Lecture notes: how a nanobody meets a helical, acid-marked face on a bacterial nucleotidyltransferase domain

An aspartate gives this site its character: it sits on a helix of the target, and two arginines of the binder reach towards its negative charge. The target is a polymerase beta nucleotidyltransferase domain-containing protein from bacteria, and the binder is a nanobody. All structures and outcomes below are computed estimates, and only experiments could confirm them.

Target sequence: MNSVQNEPLLILEKLKKLNLYKVILFGSFAYGQPDKDSDVDLIVITDDTYFPKNYQEKSDLYLKVSDKLTDMAGKIPIDLIVYTKSMYEQFVQAGSLFSREISENGVVLYEKDHEGMAGQSQ

Starting nanobody sequence: QVQLVESGGGLVQAGGSLRLSCAASGFISSIIRMAWYRQAPGKEREWVAAIDVVSGSIRYADSVKGRFTISRDNAKNTVYLQMNSLKPEDTAVYYCNVLFLGRGLSQEQYWGQGTQVTVSA

Structure prediction before any mutation:
Amino acid sequence: MNSVQNEPLLILEKLKKLNLYKVILFGSFAYGQPDKDSDVDLIVITDDTYFPKNYQEKSDLYLKVSDKLTDMAGKIPIDLIVYTKSMYEQFVQAGSLFSREISENGVVLYEKDHEGMAGQSQ
Amino acid sequence: QVQLVESGGGLVQAGGSLRLSCAASGFISSIIRMAWYRQAPGKEREWVAAIDVVSGSIRYADSVKGRFTISRDNAKNTVYLQMNSLKPEDTAVYYCNVLFLGRGLSQEQYWGQGTQVTVSA
């Protein structure tokens, strides 16, 4: 049973206006025992098919997501990783220990075309 | 190791003005956003203003819009907050926040120690 605490769902609500492919919760909020100092660890995947080519494009990609969370970041510690769909596919194909941890244990809070699967709290 | 040096806080009467500054120094690989937050006694820290370093895009919290102006000096990695028409409700510790992007598009952020702004009636 995957019972998701309030903080990740509050963050997801701030992101709903973005064109997202997938949002994955990992770390202690997903499969550990979070305490009051724990970061909410998220991978946010945009529905874009490019690879950022330079620091400006990397900055723009990251800030597109992070800017929706500016107020919340003052209240809740958030550890945010941002990928395009293309970057995420490469991340999965690389098969690193981290990518396998995400694939096996990560909690999908949002997925395009599969809406409603993310940790239901209703 | 990033160091943030805030200055400009103090006591001011309602309707007055203050200008805060925050200089970032140390290992500054690539700052992508500089921001101001504030925390009043007994309240949660709240966002006040932000400036995106690369694009120059600026955003304000509704409570300060039209009264506060954020700006930066790119050459010095310094962000400013010009606070006009101050109200007692603006009384808070004001924190500088600097965001920069790590190699894996993960965030790293740093907070200053804060500067007290007190607005008397």
């Amino acid at each position: 049973m995957n019972s998701v605490q309030n903080e990740p769902l509050l963050i997801l609500e701030k992101l709903k206006k973005l064109n997202l492919y997938k949002v994955i919760l990992f770390g202690s909020f997903a499969y550990g025992q979070p305490d009051k100092d724990s970061d909410v660890d998220l991978i946010v995947i945009t529905d874009d098919t490019y690879f950022p080519k330079n620091y400006q494009e990397k900055s723009d990609l990251y800030l597109k997501v992070s800017d929706k969370l500016t107020d919340m970041a003052g209240k809740i510690p958030i550890d945010l990783i941002v990928y395009t769909k293309s970057m995420y596919e490469q991340f999965v194909q690389a098969g690193s220990l981290f990518s396998r941890e995400i694939s096996e244990n990560g909690v999908v809070l949002y997925e395009k075309d599969h809406e409603g699967m993310a940790g239901q709290s209703q | 190791q990033v160091q943030l040096v805030e200055s400009g806080g103090g006591l001011v009467q309602a309707g007055g003005s203050l200008r805060l500054s925050c200089a970032a120094s140390g290992f500054i690989s690539s700052i992508i956003r500089m921001a101001w937050y504030r925390q009043a006694p007994g309240k949660e820290r709240e966002w006040v203003a932000a400036i995106d370093v690369v694009s120059g895009s600026i955003r304000y919290a509704d409570s300060v819009k039209g009264r506060f102006t954020i700006s930066r000096d790119n050459a010095k990695n310094t962000v400013y907050l010009q606070m006009n028409s101050l109200k007692p409700e603006d009384t808070a510790v004001y924190y500088c926040n600097v965001l920069f992007l790590g190699r894996g598009l993960s965030q790293e952020q740093y907070w200053g120690q804060g500067t007290q702004v007190t607005v008397s009636a």

Residues are numbered sequentially along each chain. The aspartate is Asp67 of the target. In the starting model, binder Arg33 (CDR1) and Arg59 (CDR2) both formed salt bridges with it, while binder Asp52 (CDR2) placed a like charge nearby. Around Asp67 the target offered a greasier surface, including Tyr55, Leu63 and Tyr62 on helices and Leu80 on a strand. Binder Ile32 packed against Tyr55, Ser59 and Leu63, and Leu101 (CDR3) against Tyr55, Lys58 and Tyr62. Framework residues Tyr37, Glu44, Arg45 and Trp47 covered the stretch from Thr70 to Lys75. Each step below was compared with the parent sequence, meaning the best design up to that point.

1. The first step combined R59Q in CDR2 with G104W and Q107W in CDR3. Together they were predicted to impair binding, and the parent sequence stayed as it was. Arg59 had held a salt bridge with target Asp67. Gly104 had only grazed Ile81 and Tyr83, while Gln107 had packed on Tyr62 and paired backbone to backbone with Leu80. The new model did not settle on a reliable placement, so the replacement contacts cannot be read. Glutamine carries no charge, so losing the attraction to Asp67 probably contributed, though the two tryptophans may have mattered as much.

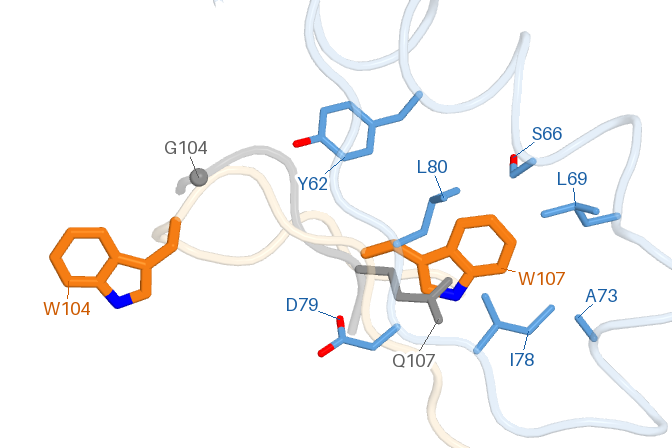
Close-up of the substitutions G104W and Q107W near target residues Tyr62, Asp79 and Leu80, with the old side chains in gray, the new ones in orange and the target's residues in blue. Each close-up shows one of several predicted models, with close polar atoms joined by dashes; the text goes by what most predictions agree on, which may be fewer bonds.

2. The second step paired G104A with S106K, both in CDR3. It was predicted to stabilize the complex, and both substitutions were carried into the parent sequence. Ser106 had made only slight contact with target Tyr62, Leu80 and Ile81. Lys106 instead formed a salt bridge with Asp79 and packed on Ile81. Ala104 kept the same light touch on Ile81 and Tyr83 that Gly104 had. The new pairing of opposite charges is the likeliest source of the gain, although the two substitutions were not tested apart.

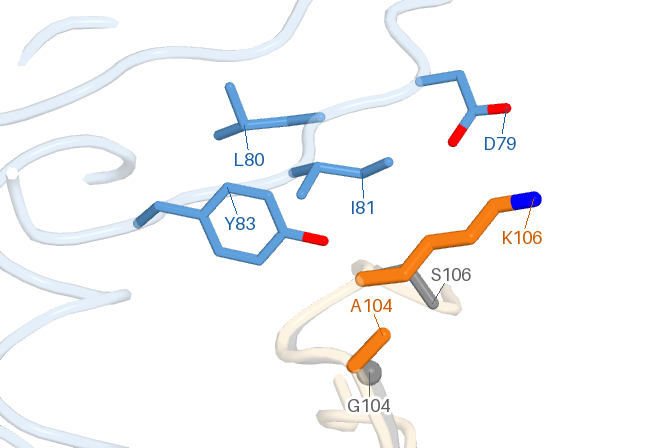
Close-up of the substitutions G104A and S106K near target residues Asp79, Leu80, Ile81 and Tyr83.

3. Next, A104G restored the original glycine while Q107R placed a positive charge in CDR3. The pair was predicted to be severely damaging and was dropped. In the parent sequence, Gln107 hydrogen-bonded to target Tyr62 and to the backbone of Ile78, packed on Tyr62 and Leu80, and paired backbone to backbone with Leu80. No dependable placement emerged for the variant. A charged arginine is probably a poor match for a spot bordered by Tyr62 and Leu80, but the return to glycine came with it, so the blame cannot be assigned.

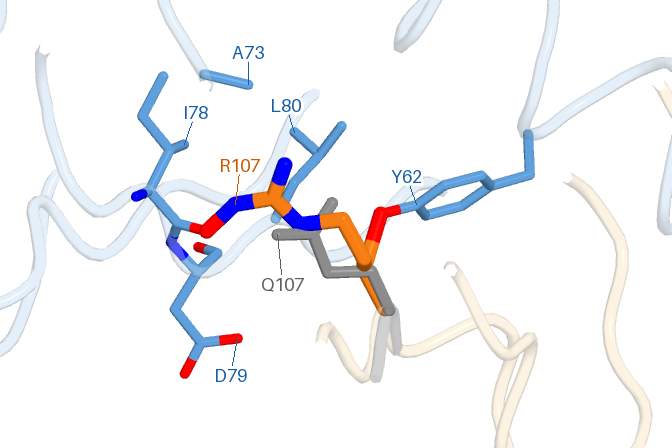
Close-up of the substitution Q107R near target residues Tyr62, Ala73, Ile78, Asp79 and Leu80.

4. This step joined R33L in CDR1 to L101R in CDR3. A large loss was predicted, and the parent sequence was retained. Arg33 had packed on target Leu63 and formed a salt bridge with Asp67; Leu101 had packed on Lys58 and Tyr62. The variant's position on the target was too uncertain to show what replaced them. One plausible reason is charge: Arg101 would bring a positive group to a place where the parent's leucine lay against the positively charged Lys58.

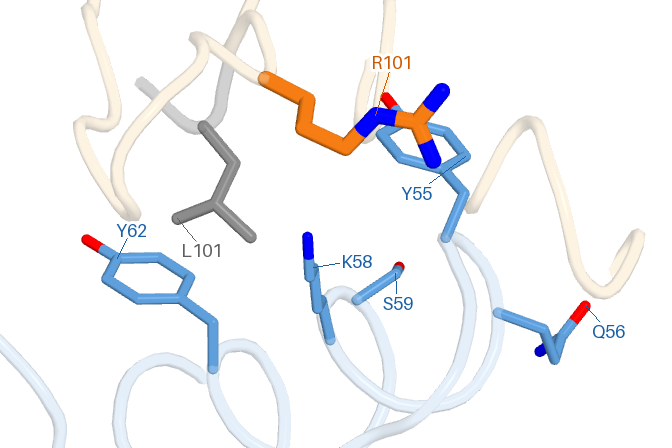
Close-up of the substitution L101R, with the variant laid onto the earlier design's pose, near target residues Tyr55, Lys58 and Tyr62.

5. Three substitutions came together here: R59S in CDR2, and L99G and L105H in CDR3. They were predicted to destabilize the complex strongly and were not kept. Arg59 had bridged to target Asp67, Leu99 had packed on Tyr62, and Leu105 had packed on Lys58 and Met87. The model gave no trustworthy view of the new contacts. Serine, like the glutamine of step 1, cannot supply the positive charge that faced Asp67, which may explain part of the loss. The two leucine replacements remain possible causes too.

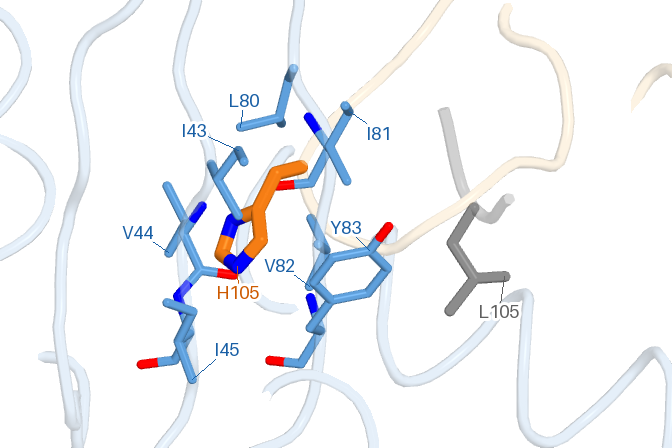
Close-up of the substitution L105H, with the variant laid onto the earlier design's pose, near target residues Leu80, Ile81, Val82 and Tyr83.

6. In CDR3, L105F was tried with Q107M. The pair was predicted to improve binding, and both entered the parent sequence. Phe105 gave up the packing on target Lys58 but packed on Tyr62, Tyr83 and Met87, and its backbone hydrogen-bonded to Tyr62 and paired with Val82. Met107 lost the glutamine's side-chain hydrogen bonds, yet it packed on Tyr62, Ser66 and Leu80 and kept the backbone pairing with Leu80. The backbone of Ser29 also gained a hydrogen bond to Tyr55. Methionine's nonpolar side chain probably suits the surface of Tyr62 and Leu80, but the separate shares of the two substitutions are unknown.

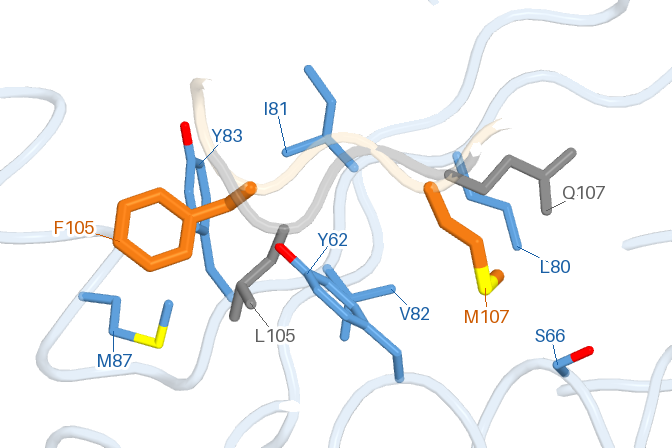
Close-up of the substitutions L105F and Q107M near target residues Tyr62, Leu80, Val82, Tyr83 and Met87.

7. This step altered CDR2 with D52P and V54L, and returned CDR3 position 105 to leucine with F105L. The combination was predicted to be advantageous and became the new parent sequence. Pro52 only brushed target Leu63, where Asp52 had packed. Leu54 kept valine's contacts with Tyr55 and Gln56. Leu105 packed on Lys58 again and retained the backbone hydrogen bond to Tyr62, while the other phenylalanine contacts disappeared. In the framework, Arg45 hydrogen-bonded to the backbone of Gly74 and, through its own backbone, to Lys75; the backbone of Trp47 bonded to Asp71. Arg33 lost its salt bridge with Asp67. Removing the negative charge of Asp52 from the neighbourhood of Asp67 may have helped, though no variant isolates it.

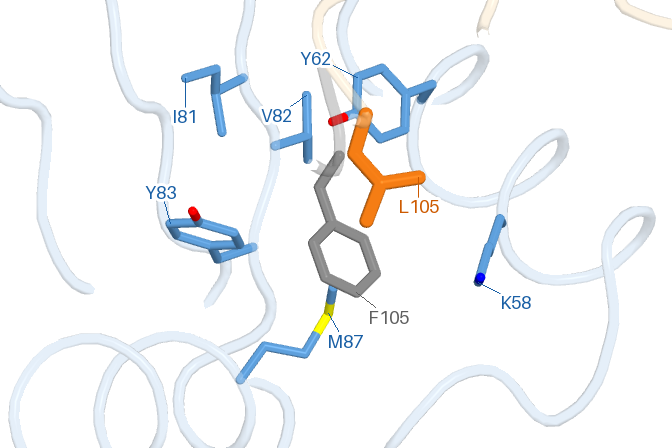
Close-up of the substitution F105L near target residues Lys58, Tyr62, Val82, Tyr83 and Met87.

8. I32F in CDR1 was combined with S55H in CDR2. The result was predicted to be highly damaging, so neither was adopted. Ile32 had packed on target Tyr55, Ser59 and Leu63, and Ser55 had hydrogen-bonded to Asp60. The variant could not be placed with confidence. Histidine is much larger than serine, and crowding at position 55 is one possible reason; the change at position 32 is another.

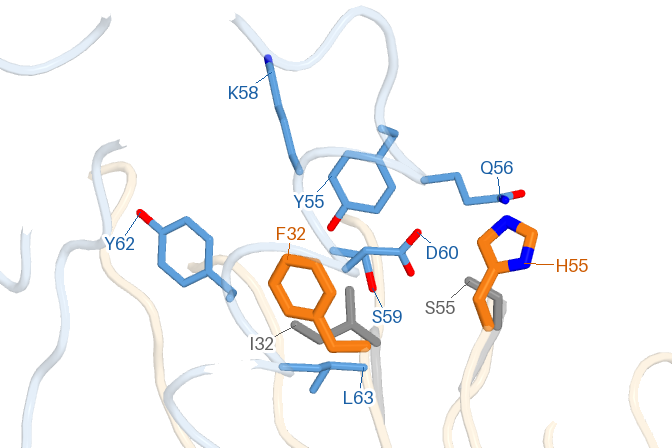
Close-up of the substitutions I32F and S55H, with the variant laid onto the earlier design's pose, near target residues Tyr55, Ser59, Asp60 and Leu63.

9. Here S29D in CDR1 accompanied K106R and Q109E in CDR3. A loss was predicted, and the parent sequence was unchanged. Arg106 preserved both the salt bridge with target Asp79 and the packing on Ile81. Asp29 no longer held the slight contact with Tyr55, and Glu109 kept only a faint one with Ala73. Glu44 gained a salt bridge with Lys75, but the hydrogen bonds of Arg45 and Trp47 to the target vanished. Those framework losses are consistent with the poorer outcome, but the contacts do not show which substitution caused them.

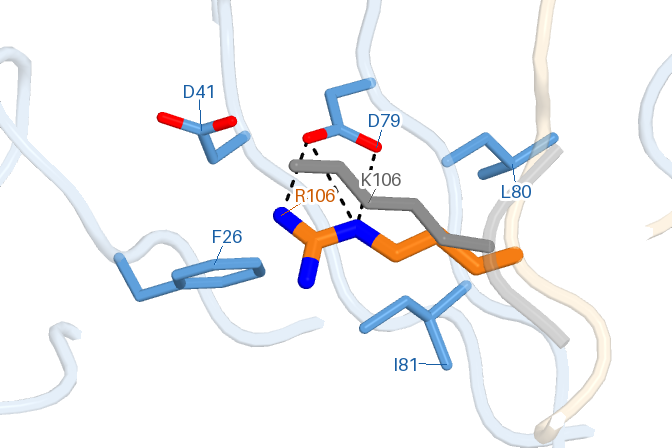
Close-up of the substitution K106R near target residues Asp41, Asp79, Leu80 and Ile81.

10. Three CDR3 positions changed at once: L99I, L101N and Q109L. Binding was predicted to be impaired, and none was kept. Ile99 gained packing on target Tyr62. Asn101, however, retained only the packing on Tyr55, losing its contacts with Lys58 and Tyr62 and its backbone hydrogen bond to Tyr55. Leu109 made marginal contact with Tyr62 and Ala73. Arg45 lost its hydrogen bonds to Gly74 and Lys75, and Leu105 lost its own to Tyr62. Asparagine's polarity is probably less suited than leucine to packing here, with the usual caution about combined substitutions.

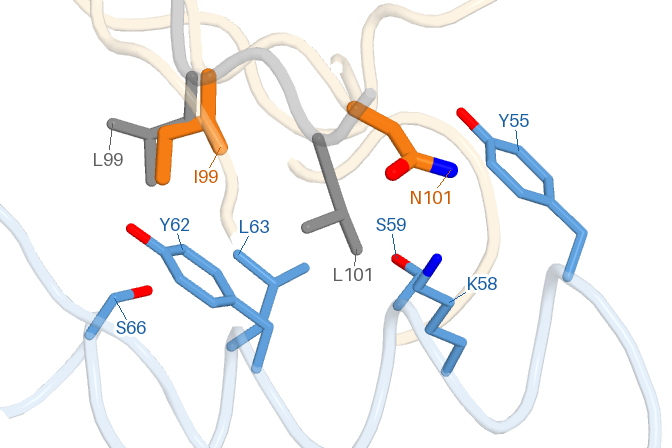
Close-up of the substitutions L99I and L101N near target residues Tyr55, Lys58, Tyr62, Leu63 and Ser66.

11. S55Y in CDR2 was tested with L99M in CDR3. The pair was predicted to weaken the complex greatly, and the parent sequence stood. Ser55 had hydrogen-bonded to target Asp60, while Leu99 had lightly touched Leu63 and Ser66. Neither new side chain could be assigned reliable contacts. Tyrosine's bulk in place of a small serine may again have been unfavourable.

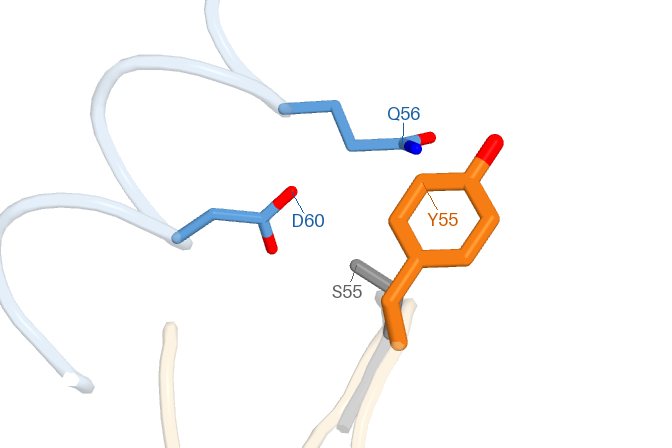
Close-up of the substitution S55Y, with the variant laid onto the earlier design's pose, near target residues Gln56 and Asp60.

12. S30G in CDR1 was joined by S55W in CDR2. This was predicted to be a large loss, and both were discarded. Gly30 kept the hydrogen bond to target Tyr55, as expected for a bond made by the binder's backbone. Trp55 packed on Gln56 and Asp60 but lost serine's hydrogen bond to Asp60. The hydrogen bonds of Arg45 and Trp47 to the target also disappeared. The large tryptophan may have disturbed the fit, since extra packing at position 55 did not rescue the prediction.

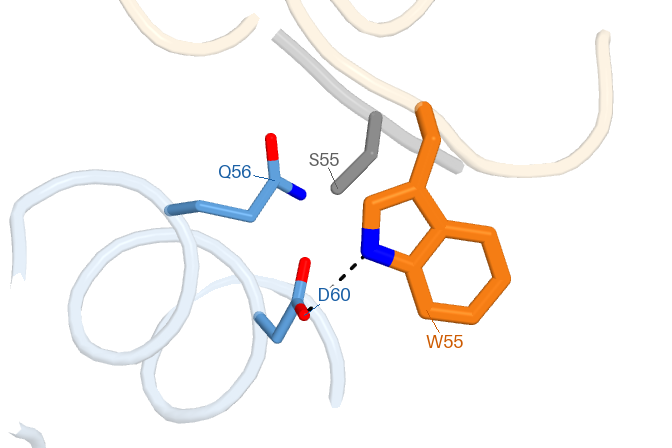
Close-up of the substitution S55W near target residues Gln56 and Asp60.

13. This step brought together P52S and S55Q in CDR2 with L101V in CDR3. It was predicted to be strongly destabilizing and was rejected. The binder moved to a different pose. Ser52 now met target Val108 and Leu109, Gln55 lay among Val108 to Glu111 and His114, and Val101 packed on Met72. The parent's contacts of Ser55 with Asp60 and of Leu101 with Tyr55, Lys58 and Tyr62 were gone. Because the whole placement shifted, these contacts do not reveal which substitution was responsible.

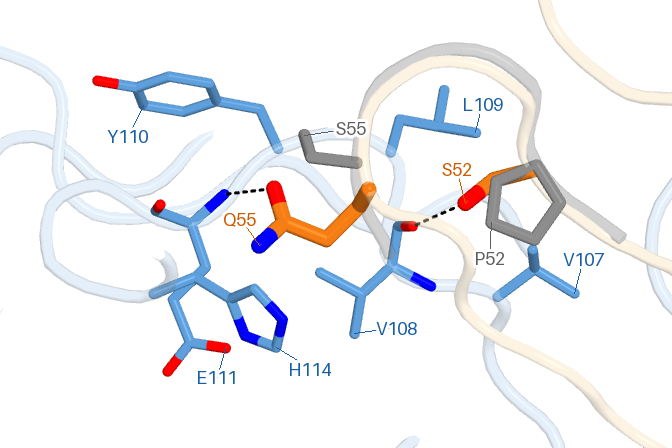
Close-up of the substitutions P52S and S55Q, with the old binder laid onto the new pose, near target residues Val108, Leu109, Glu111 and His114.

14. I32L in CDR1 was paired with S55Q in CDR2. The combination was predicted to impair binding severely, leaving the parent sequence in place. Ile32 had packed on target Tyr55, Ser59 and Leu63, and Ser55 had bonded to Asp60. No clear placement was available for the variant. Leucine is as nonpolar as isoleucine and similar in size, so those properties do not explain a failure at position 32; the longer glutamine at position 55 is at least as likely a cause.

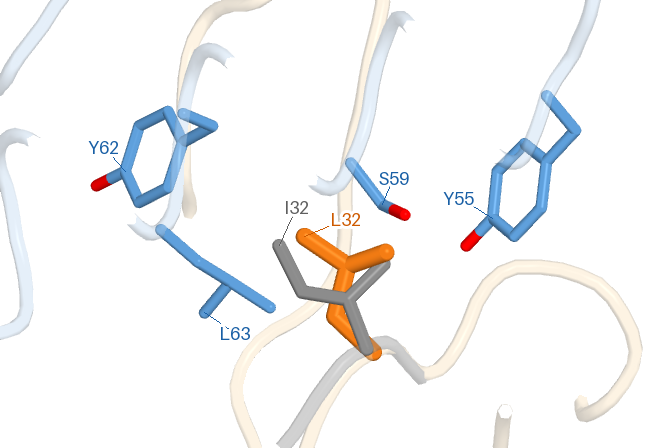
Close-up of the substitution I32L near target residues Tyr55, Ser59, Tyr62 and Leu63.

15. M107I and Q109I were introduced together in CDR3. They were predicted to be very damaging and were not carried forward. Met107 had packed on target Tyr62, Ser66 and Leu80 and paired with Leu80 through its backbone; Gln109 had barely met Ala73 and Ile78. The variant's contacts could not be resolved. Isoleucine is nonpolar like methionine, so polarity gives no explanation, and the available contacts offer no other.

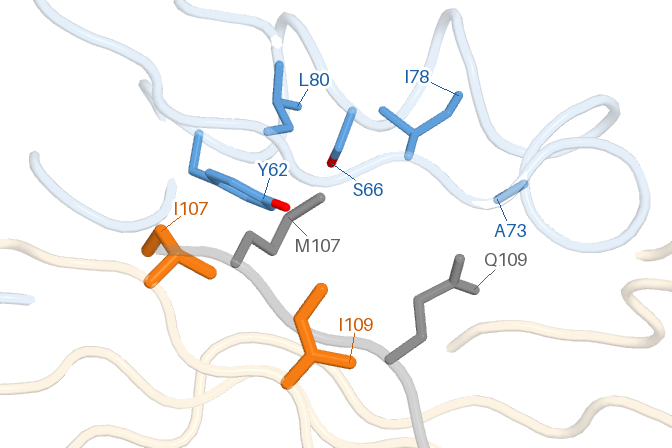
Close-up of the substitutions M107I and Q109I near target residues Tyr62, Ser66, Ala73, Ile78 and Leu80.

The best design was therefore the parent sequence established in step 7. It was predicted to bind far better than the starting nanobody, from which it differs by D52P, V54L, G104A, S106K and Q107M.

Final nanobody sequence: QVQLVESGGGLVQAGGSLRLSCAASGFISSIIRMAWYRQAPGKEREWVAAIPVLSGSIRYADSVKGRFTISRDNAKNTVYLQMNSLKPEDTAVYYCNVLFLGRALKMEQYWGQGTQVTVSA

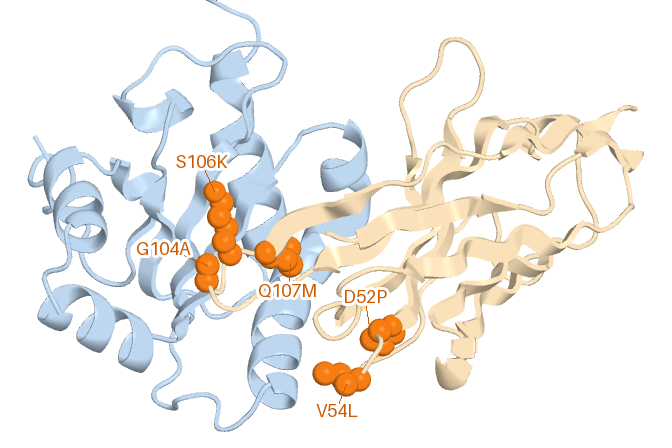
The whole final complex, with the target in pale blue, the binder in pale orange and the side chains that differ from the start shown as orange spheres.

What this target wants from a binder, as far as the predictions favor, is charge at a few points and nonpolar packing between them. Position 59 favors arginine facing Asp67; both uncharged replacements appeared in losing combinations. Position 106 favors a positive side chain facing Asp79. Lysine arrived with a gain, and arginine kept the bridge even though its combination lost. Arg33 is less clear: replacing it accompanied a large loss, yet the final model lacks its salt bridge and keeps only its packing on Leu63.

Between those charges, leucine at 101 is favored against Tyr55, Lys58 and Tyr62; arginine, asparagine and valine all came with losses. Methionine at 107 is favored beside Tyr62 and Leu80, whereas tryptophan, arginine and isoleucine there accompanied losses. Position 105 accepted leucine or phenylalanine in improving combinations, but not histidine in the one tried. Isoleucine at 32 is worth keeping, although both of its replacements were tested alongside changes at 55.

Position 55 gives the most consistent warning. Histidine, tyrosine, tryptophan and glutamine all accompanied large losses, so a small serine near Asp60 is the safer choice, even though none was tested alone. Proline at 52 and leucine at 54 arrived with a gain, and avoiding a negative charge close to Asp67 is sensible. Framework contacts from Tyr37, Glu44, Arg45 and Trp47 to the Thr70–Lys75 stretch also deserve protection. Positions 99 and 109 remain unresolved: every replacement tried there lost, but always in company.